# Editing a nanobody against a Spirochaetales C_GCAxxG_C_C family protein

The target, a C_GCAxxG_C_C family protein from a Spirochaetales bacterium: MVNEERAVERVNILRDRGYNCAQAVACAFDEVVNLEEDILWRLSKGFGGGMGGYEGTCGALSGAIMVLSYLYSGERSKEEVYAIVKELFDQFEEHFGSTICKGLKEGELCGECIEMGVRYTARIIKQGTP

The starting nanobody, numbered sequentially along its chain: QVQLVESGGGLVQAGGSLRLSCAVSGRVKSVNIYGWFRQAPGKEREFVAGIFRVSGRTYVADSAKGRFTISRDNAKNSVYLQMDSLKPEDTALYYCAARKRAQPLSKVTAEDFDYWGQGTQVTVSS

A model of the two together, with the target as the first chain:
């Protein structure tokens, strides 16, 4: 069962343990996706720091996309999964004005991005989005 | 703390143009959204346009869309409102404002903004 406030609490704990943005967001949902935390931790690590060079997608967003992709790929077409991911992407982009790590980091927005990445993901999952 | 000082207001003929400036000082990196608001006599303060400080993405309210353009110059810590095709109903006191947190620009209200300038008067004569 997905609880938005519990997910925010968990992501903060993971950040305090030194997880990068992508790891923290992805691993915050390990129980929801029913995967070992270590698997998510390893898969998501390279998405931190804007995919390693700060020019790529914010890790909070890419970590959230990993969760949604895993959760919904079993029964849905690629187009249906893309629609779910696009909903997240569009909400994130509207909220921050960008999805690119470098600019978001310059605006000192990383904490907000992690929080809202988790919140938008939890809301999408809770809605039972097709 | 952040301080905002507007300038560039004045009297202009209908159909004319005017450019407002807002000088931003203090802890400028602590704010992520700049906005222009206006308040006409007898009316509530109304959102005109907003911009994300870093990305430069903008939103212009329907009443000003197509006529007003918001921009910023981060090297000068300045925000601008270019107002074209001015109408008498654009007559108002124009405020520059800044918000610390990010938020969708289409959903901002005056209550969301943390820092305010004193305002600059724009008067559009018919």
């Amino acid at each position: 069962m997905v609880n938005e406030e519990r997910a925010v609490e968990r992501v903060n704990i993971l950040r305090d343990r030194g997880y990068n943005c992508a790891q923290a967001v992805a691993c915050a949902f390990d129980e929801v996706v029913n995967l070992e935390e270590d698997i998510l931790w390893r898969l998501s690590k390279g998405f931190g720091g804007g995919m390693g060079g700060y020019e790529g997608t914010c890790g909070a967003l890419s970590g959230a996309i990993m969760v949604l992709s895993y959760l919904y790929s079993g029964e849905r077409s690629k187009e249906e999964v893309y629609a779910i991911v696009k909903e997240l992407f569009d909400q994130f982009e509207e909220h921050f004005g960008s999805t690119i790590c470098k600019g978001l980091k310059e605006g000192e927005l990383c904490g907000e991005c992690i929080e809202m990445g988790v919140r938008y993901t939890a809301r999408i999952i809770k809605q039972g989005t097709p | 703390q952040v301080q905002l000082v507007e300038s560039g207001g004045g009297l202009v003929q209908a159909g004319g143009s005017l450019r407002l400036s807002c000088a931003v000082s203090g802890r400028v990196k602590s704010v992520n959204i700049y906005g222009w608001f206006r308040q006409a006599p007898g009316k509530e303060r109304e959102f005109v346009a907003g911009i994300f400080r870093v990305s430069g993405r903008t939103y212009v309210a329907d009443s000003a869309k197509g006529r007003f353009t918001i921009s910023r110059d981060n090297a000068k810590n300045s925000v601008y409102l270019q107002m074209d095709s001015l109408k008498p109903e654009d007559t108002a006191l124009y405020y520059c404002a800044a918000r610390k947190r990010a938020q969708p620009l289409s959903k901002v209200t005056a209550e969301d903004f943390d820092y305010w300038g004193q305002g600059t008067q724009v008067t559009v004569s018919s």

All structures and binding outcomes here are computed, not measured.

## 1. S55Y, R57D and L105I

In the binder's CDR2, S55 hydrogen-bonds to the target's G97 backbone, while R57 touches G97 and forms a salt bridge with target E93. CDR3's L105 grazes target E94. Do S55Y, R57D and L105I improve, impair or maintain binding?

They likely impair it greatly, so the starting design remains the incumbent. No reliable pose emerges. An aspartate near E93 could be repelled, but the edits' effects cannot be separated here.

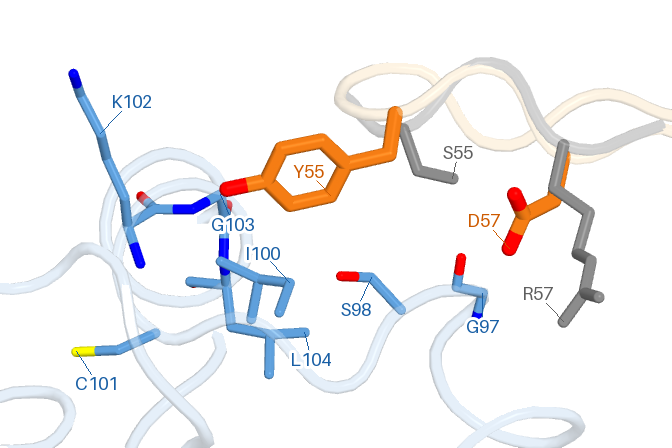
S55Y and R57D are overlaid on the incumbent's pose near target G97 and S98, with old side chains gray, new ones orange and target residues blue. Throughout, dashed lines are the polar contacts of just the one model drawn; the text goes by what most predictions agree on, which may be fewer bonds.

## 2. S55D, R101G and A102G

Binder S55 bonds to target G97. In CDR3, R101 rests against target E112, while A102 touches target H95 and F96 and hydrogen-bonds to E112 through its backbone. Are S55D, R101G and A102G worth making?

Probably not; binding is predicted to fall steeply. The variant cannot be placed with confidence. Adjacent glycines may loosen CDR3 while removing side-chain contact.

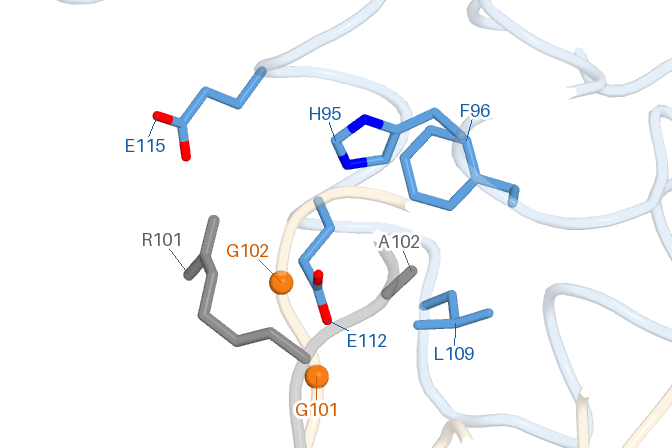
R101G and A102G are overlaid on the incumbent's pose near target H95, F96 and E112.

## 3. N32E, F52N and L105Y

CDR1's N32 bonds to the target's G107 backbone and touches its L109. CDR2's F52 lies against target H95, F96 and G97, and binder L105 skims target E94. Is binding preserved with N32E, F52N and L105Y?

No, predicted binding drops sharply, and the pose is uncertain. Losing the broad aromatic face of F52 is one plausible cause.

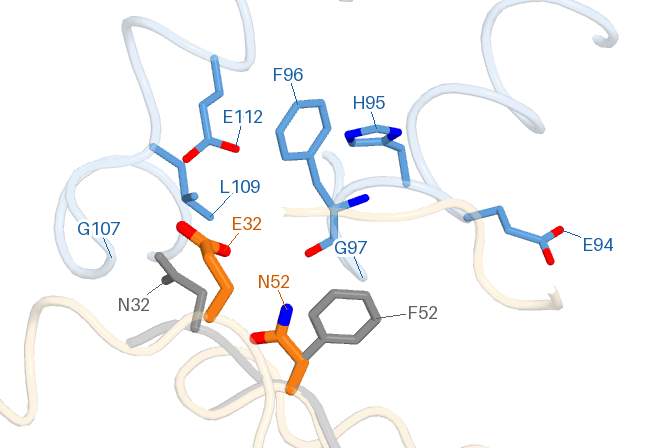
N32E and F52N are overlaid on the incumbent's pose near target H95, F96 and L109.

## 4. L105I

Binder L105 makes only glancing contact with target E94. Does L105I alone undermine what the incumbent does well?

Yes, severely, according to the prediction. No dependable pose results, and so faint a contact does not explain the loss. This edit could have been enough to sink variant 1.

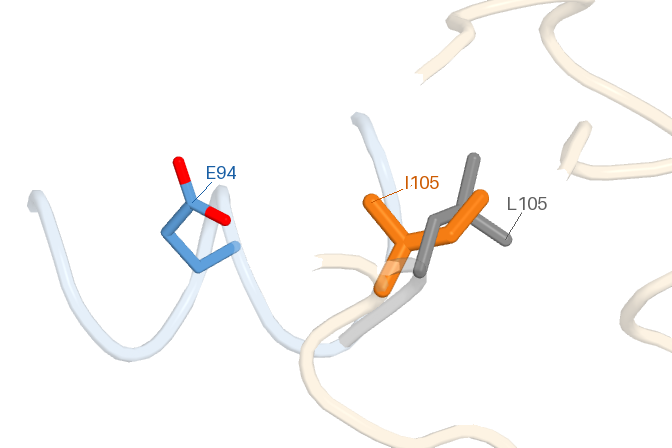
L105I is shown beside target E94.

## 5. P104R

CDR3's P104 sits against E94 and H95 on a target helix. If built, would the P104R variant beat the incumbent?

Probably not; it is predicted to fall short. R104 forms a salt bridge with E94 but loses contact with H95, and binder S106 loses its hydrogen bond to E94. The new charge pair apparently cannot replace proline's fit or its restraint on the loop.

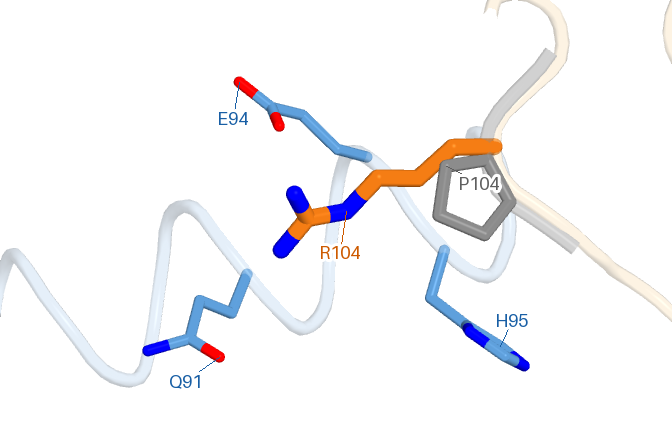
P104R is shown with target Q91, E94 and H95.

## 6. S55N

Binder S55 hydrogen-bonds to the backbone of G97, in a target loop. Does S55N improve, impair or maintain binding?

It likely impairs binding badly. Asparagine can also donate hydrogen bonds, and without a trustworthy pose the cause remains unclear.

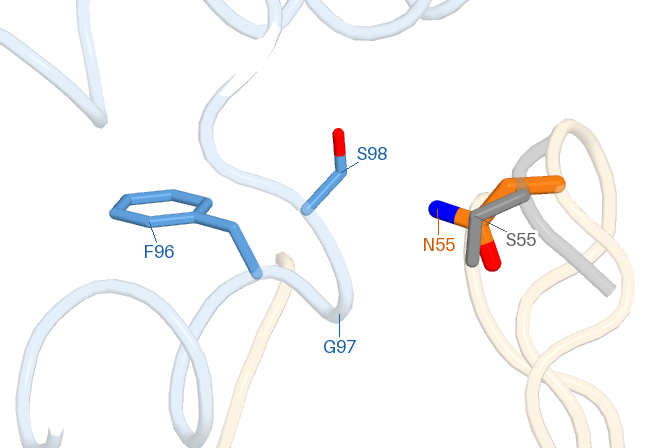
S55N is shown with target F96, G97 and S98.

## 7. F52Y, A102G and P104R

Binder F52, A102 and P104 all meet target H95, and the first two also touch target F96. Is it worth combining F52Y, A102G and P104R?

Probably not; a large loss is predicted, with no clear pose. P104R is already unfavorable alone, and further changes around H95 may compound the damage.

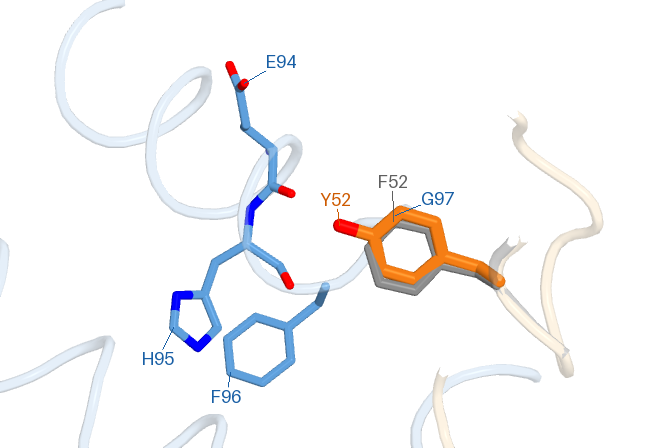
F52Y is overlaid on the incumbent's pose beside target E94 through G97.

## 8. V54F, R101K and Q103K

CDR2's V54 touches target G103. In CDR3, R101 leans on target E112, and Q103 shares a backbone hydrogen bond with target H95. Does binding survive V54F, R101K and Q103K?

It is predicted to be much reduced, and the binder's placement is unresolved. Phenylalanine might crowd the helix at G103, though either lysine could also contribute.

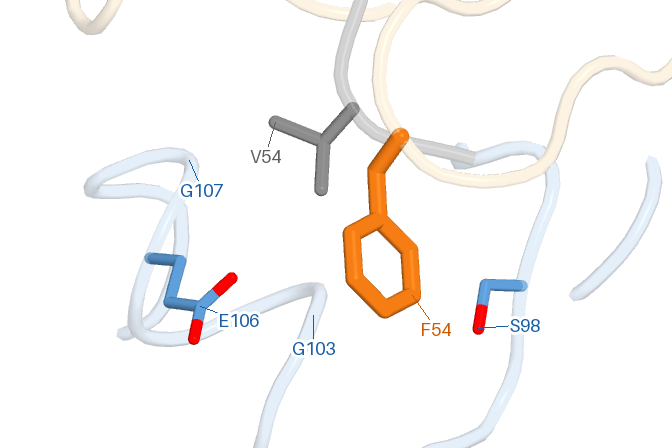
V54F is shown with target S98, G103, E106 and G107.

## 9. F52W, A102R and S106G

Binder F52 and A102 nestle against target H95 and F96, while binder S106 hydrogen-bonds to target E94. Do F52W, A102R and S106G undermine the incumbent's binding?

Yes, heavily, in a prediction that yields no convincing pose. Tryptophan and arginine may be too bulky to share this patch.

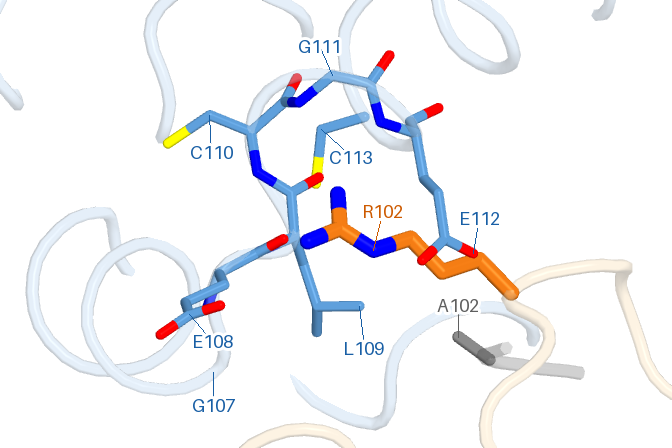
A102R is overlaid on the incumbent's pose near target G107 through C113.

## 10. V54L, S55N and R57N

In CDR2, V54 touches target G103, S55 bonds to target G97, and R57 pairs with target E93. Would a variant with V54L, S55N and R57N outperform the incumbent?

Most likely, yes. Predicted binding improves, and all three edits carry forward in the new incumbent.

L54 reaches target S98 as well as G103. N55 lies against G97 and hydrogen-bonds to its backbone through both main chain and side chain, while N57 makes no lasting target contact. Elsewhere, binder R27 gains a salt bridge with target E108, binder N32 moves its hydrogen bond from target G107 to the F96 backbone, and binder F52 reaches target E94. Binder P104 and S106 let go of E94.

Since S55N alone is strongly unfavorable, its effect seems to depend on its neighbors. Together the edits may seat CDR2 more closely on the exposed loop backbone, but none earns individual credit.

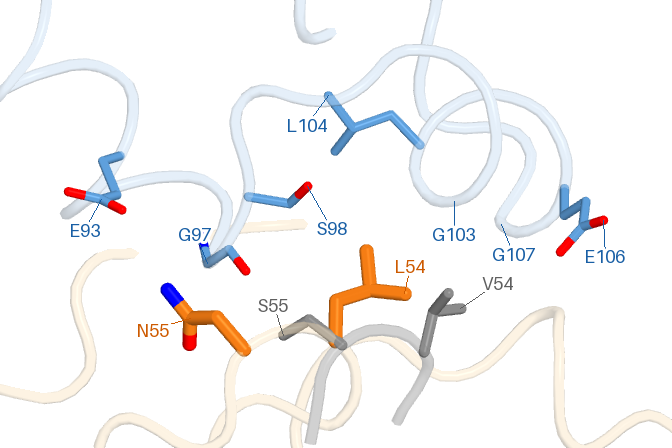
V54L and S55N are shown with target G97, S98 and G103.

## 11. K29R, N32D and P104I

In CDR1, K29 brushes target E106 and G107, and N32 bonds to the target's F96 backbone and touches its L109. Binder P104 meets target H95. Do K29R, N32D and P104I improve, impair or maintain binding?

They likely impair it greatly, leaving no reliable pose. A charged aspartate cannot donate a side-chain hydrogen bond as asparagine does, and losing proline may relax CDR3; either could matter.

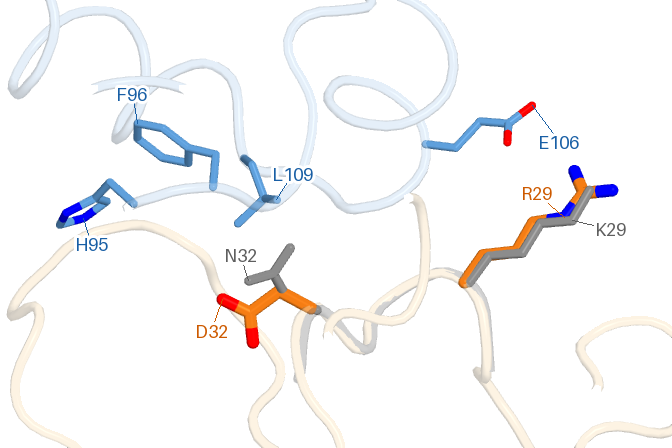
K29R and N32D are overlaid on the incumbent's pose near target F96, E106 and L109.

## 12. F52Y

Binder F52 now spans target E94, H95, F96 and G97, where a helix gives way to a loop. Is F52Y worthwhile by itself?

Probably not; binding is predicted to fall sharply. Y52 gains a hydrogen bond to the E94 backbone and still touches F96 and G97, but loses its close fit against E94 and H95. Accommodating the hydroxyl probably displaces the ring.

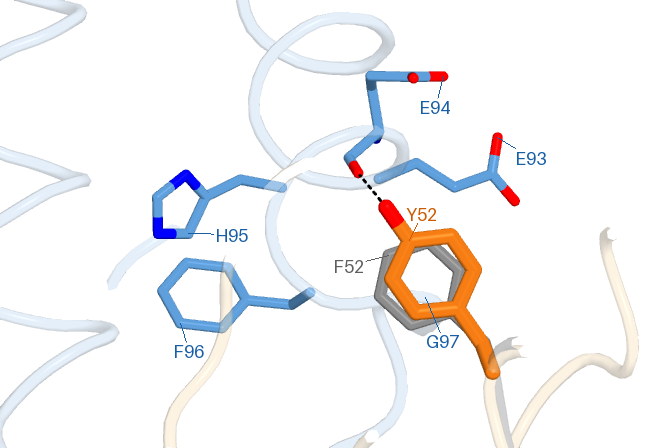
F52Y is shown with target E93 through G97.

## 13. L54Y, A102G and P104Y

Binder L54 contacts target S98 and G103. Binder A102 engages target H95, F96 and E112, and binder P104 also touches H95. Is binding preserved with L54Y, A102G and P104Y?

No, it is expected to be far weaker, and the pose is uncertain. The tyrosines may crowd the interface, while glycine removes alanine's small packing surface.

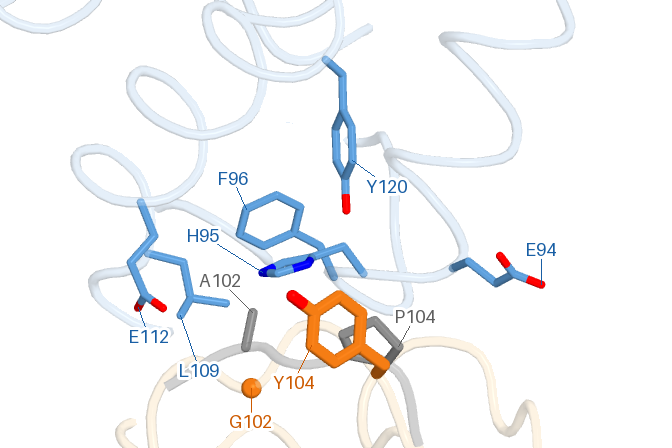
A102G and P104Y are overlaid on the incumbent's pose near target H95, F96 and E112.

## 14. L54N

Binder L54 rests on target S98 and G103. Does L54N undermine what the incumbent does well?

Yes, a large loss is predicted, with no dependable placement. Asparagine is roughly leucine's shape but polar, which suggests that this spot rewards nonpolar contact.

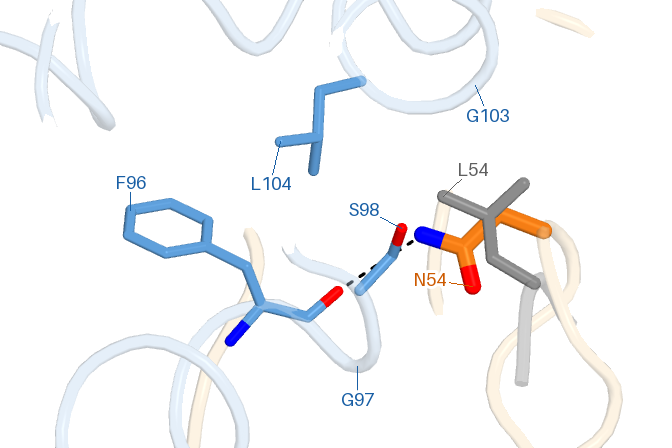
L54N is shown with target S98, G103 and L104.

## 15. R101H

In the incumbent, R101 lies against E112 on a target helix and forms a salt bridge with it. If built, would the R101H variant bind better?

Most likely, yes. Predicted binding improves, and R101H is kept. H101 stays against E112, with a hydrogen bond replacing the salt bridge. The compact ring may hold this contact while giving up less flexibility than a long arginine does.

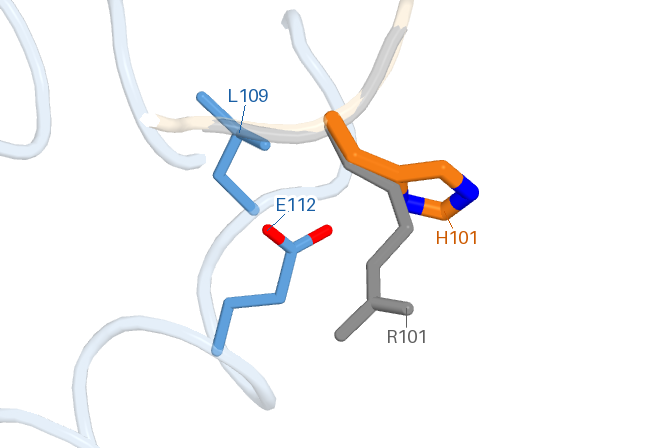
R101H is shown with target L109 and E112.

## What does this target want from a binder?

The best design carries V54L, S55N, R57N and R101H. It is predicted to bind far better than the start, with a confidently modelled interface.

Its sequence: QVQLVESGGGLVQAGGSLRLSCAVSGRVKSVNIYGWFRQAPGKEREFVAGIFRLNGNTYVADSAKGRFTISRDNAKNSVYLQMDSLKPEDTALYYCAARKHAQPLSKVTAEDFDYWGQGTQVTVSS

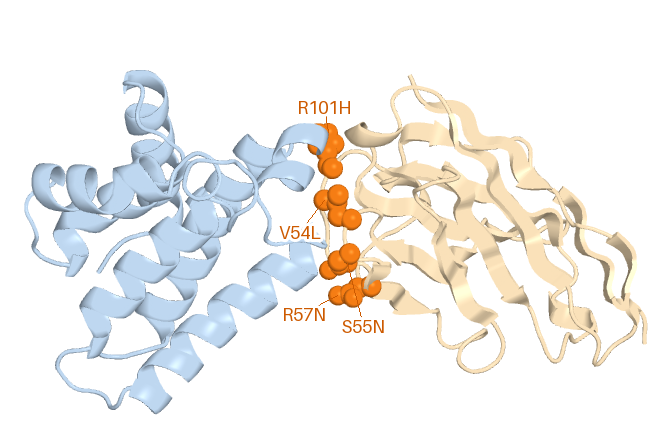
The final complex shows the target in pale blue and the binder in pale orange, with side chains changed from the start as orange spheres.

The predictions favor a close fit around the target's H95 through S98, with hydrogen bonds to its backbone. In CDR2, that means phenylalanine at 52, an aliphatic leucine at 54 against target S98, G103 and L104, and asparagine at 55 when accompanied by L54 and N57.

In CDR3, they favor histidine at 101 facing target E112, alongside a small A102, the Q103 backbone bond to target H95, and a rigid P104. In CDR1, the final model has a neutral N32 bonding to the target's F96 backbone and a positive R27 pairing with its E108, though no variant tests either alone.

The predictions argue against tyrosine at binder position 52, polar asparagine at 54, arginine at 104, S55N in isolation and, for unexplained reasons, isoleucine at 105. Added glycines, acids and bulky aromatics elsewhere also fare poorly, but are tested only in combinations. Although this site is rich in glutamates, the predictions appear to reward fit and well-placed hydrogen bonds more consistently than salt bridges.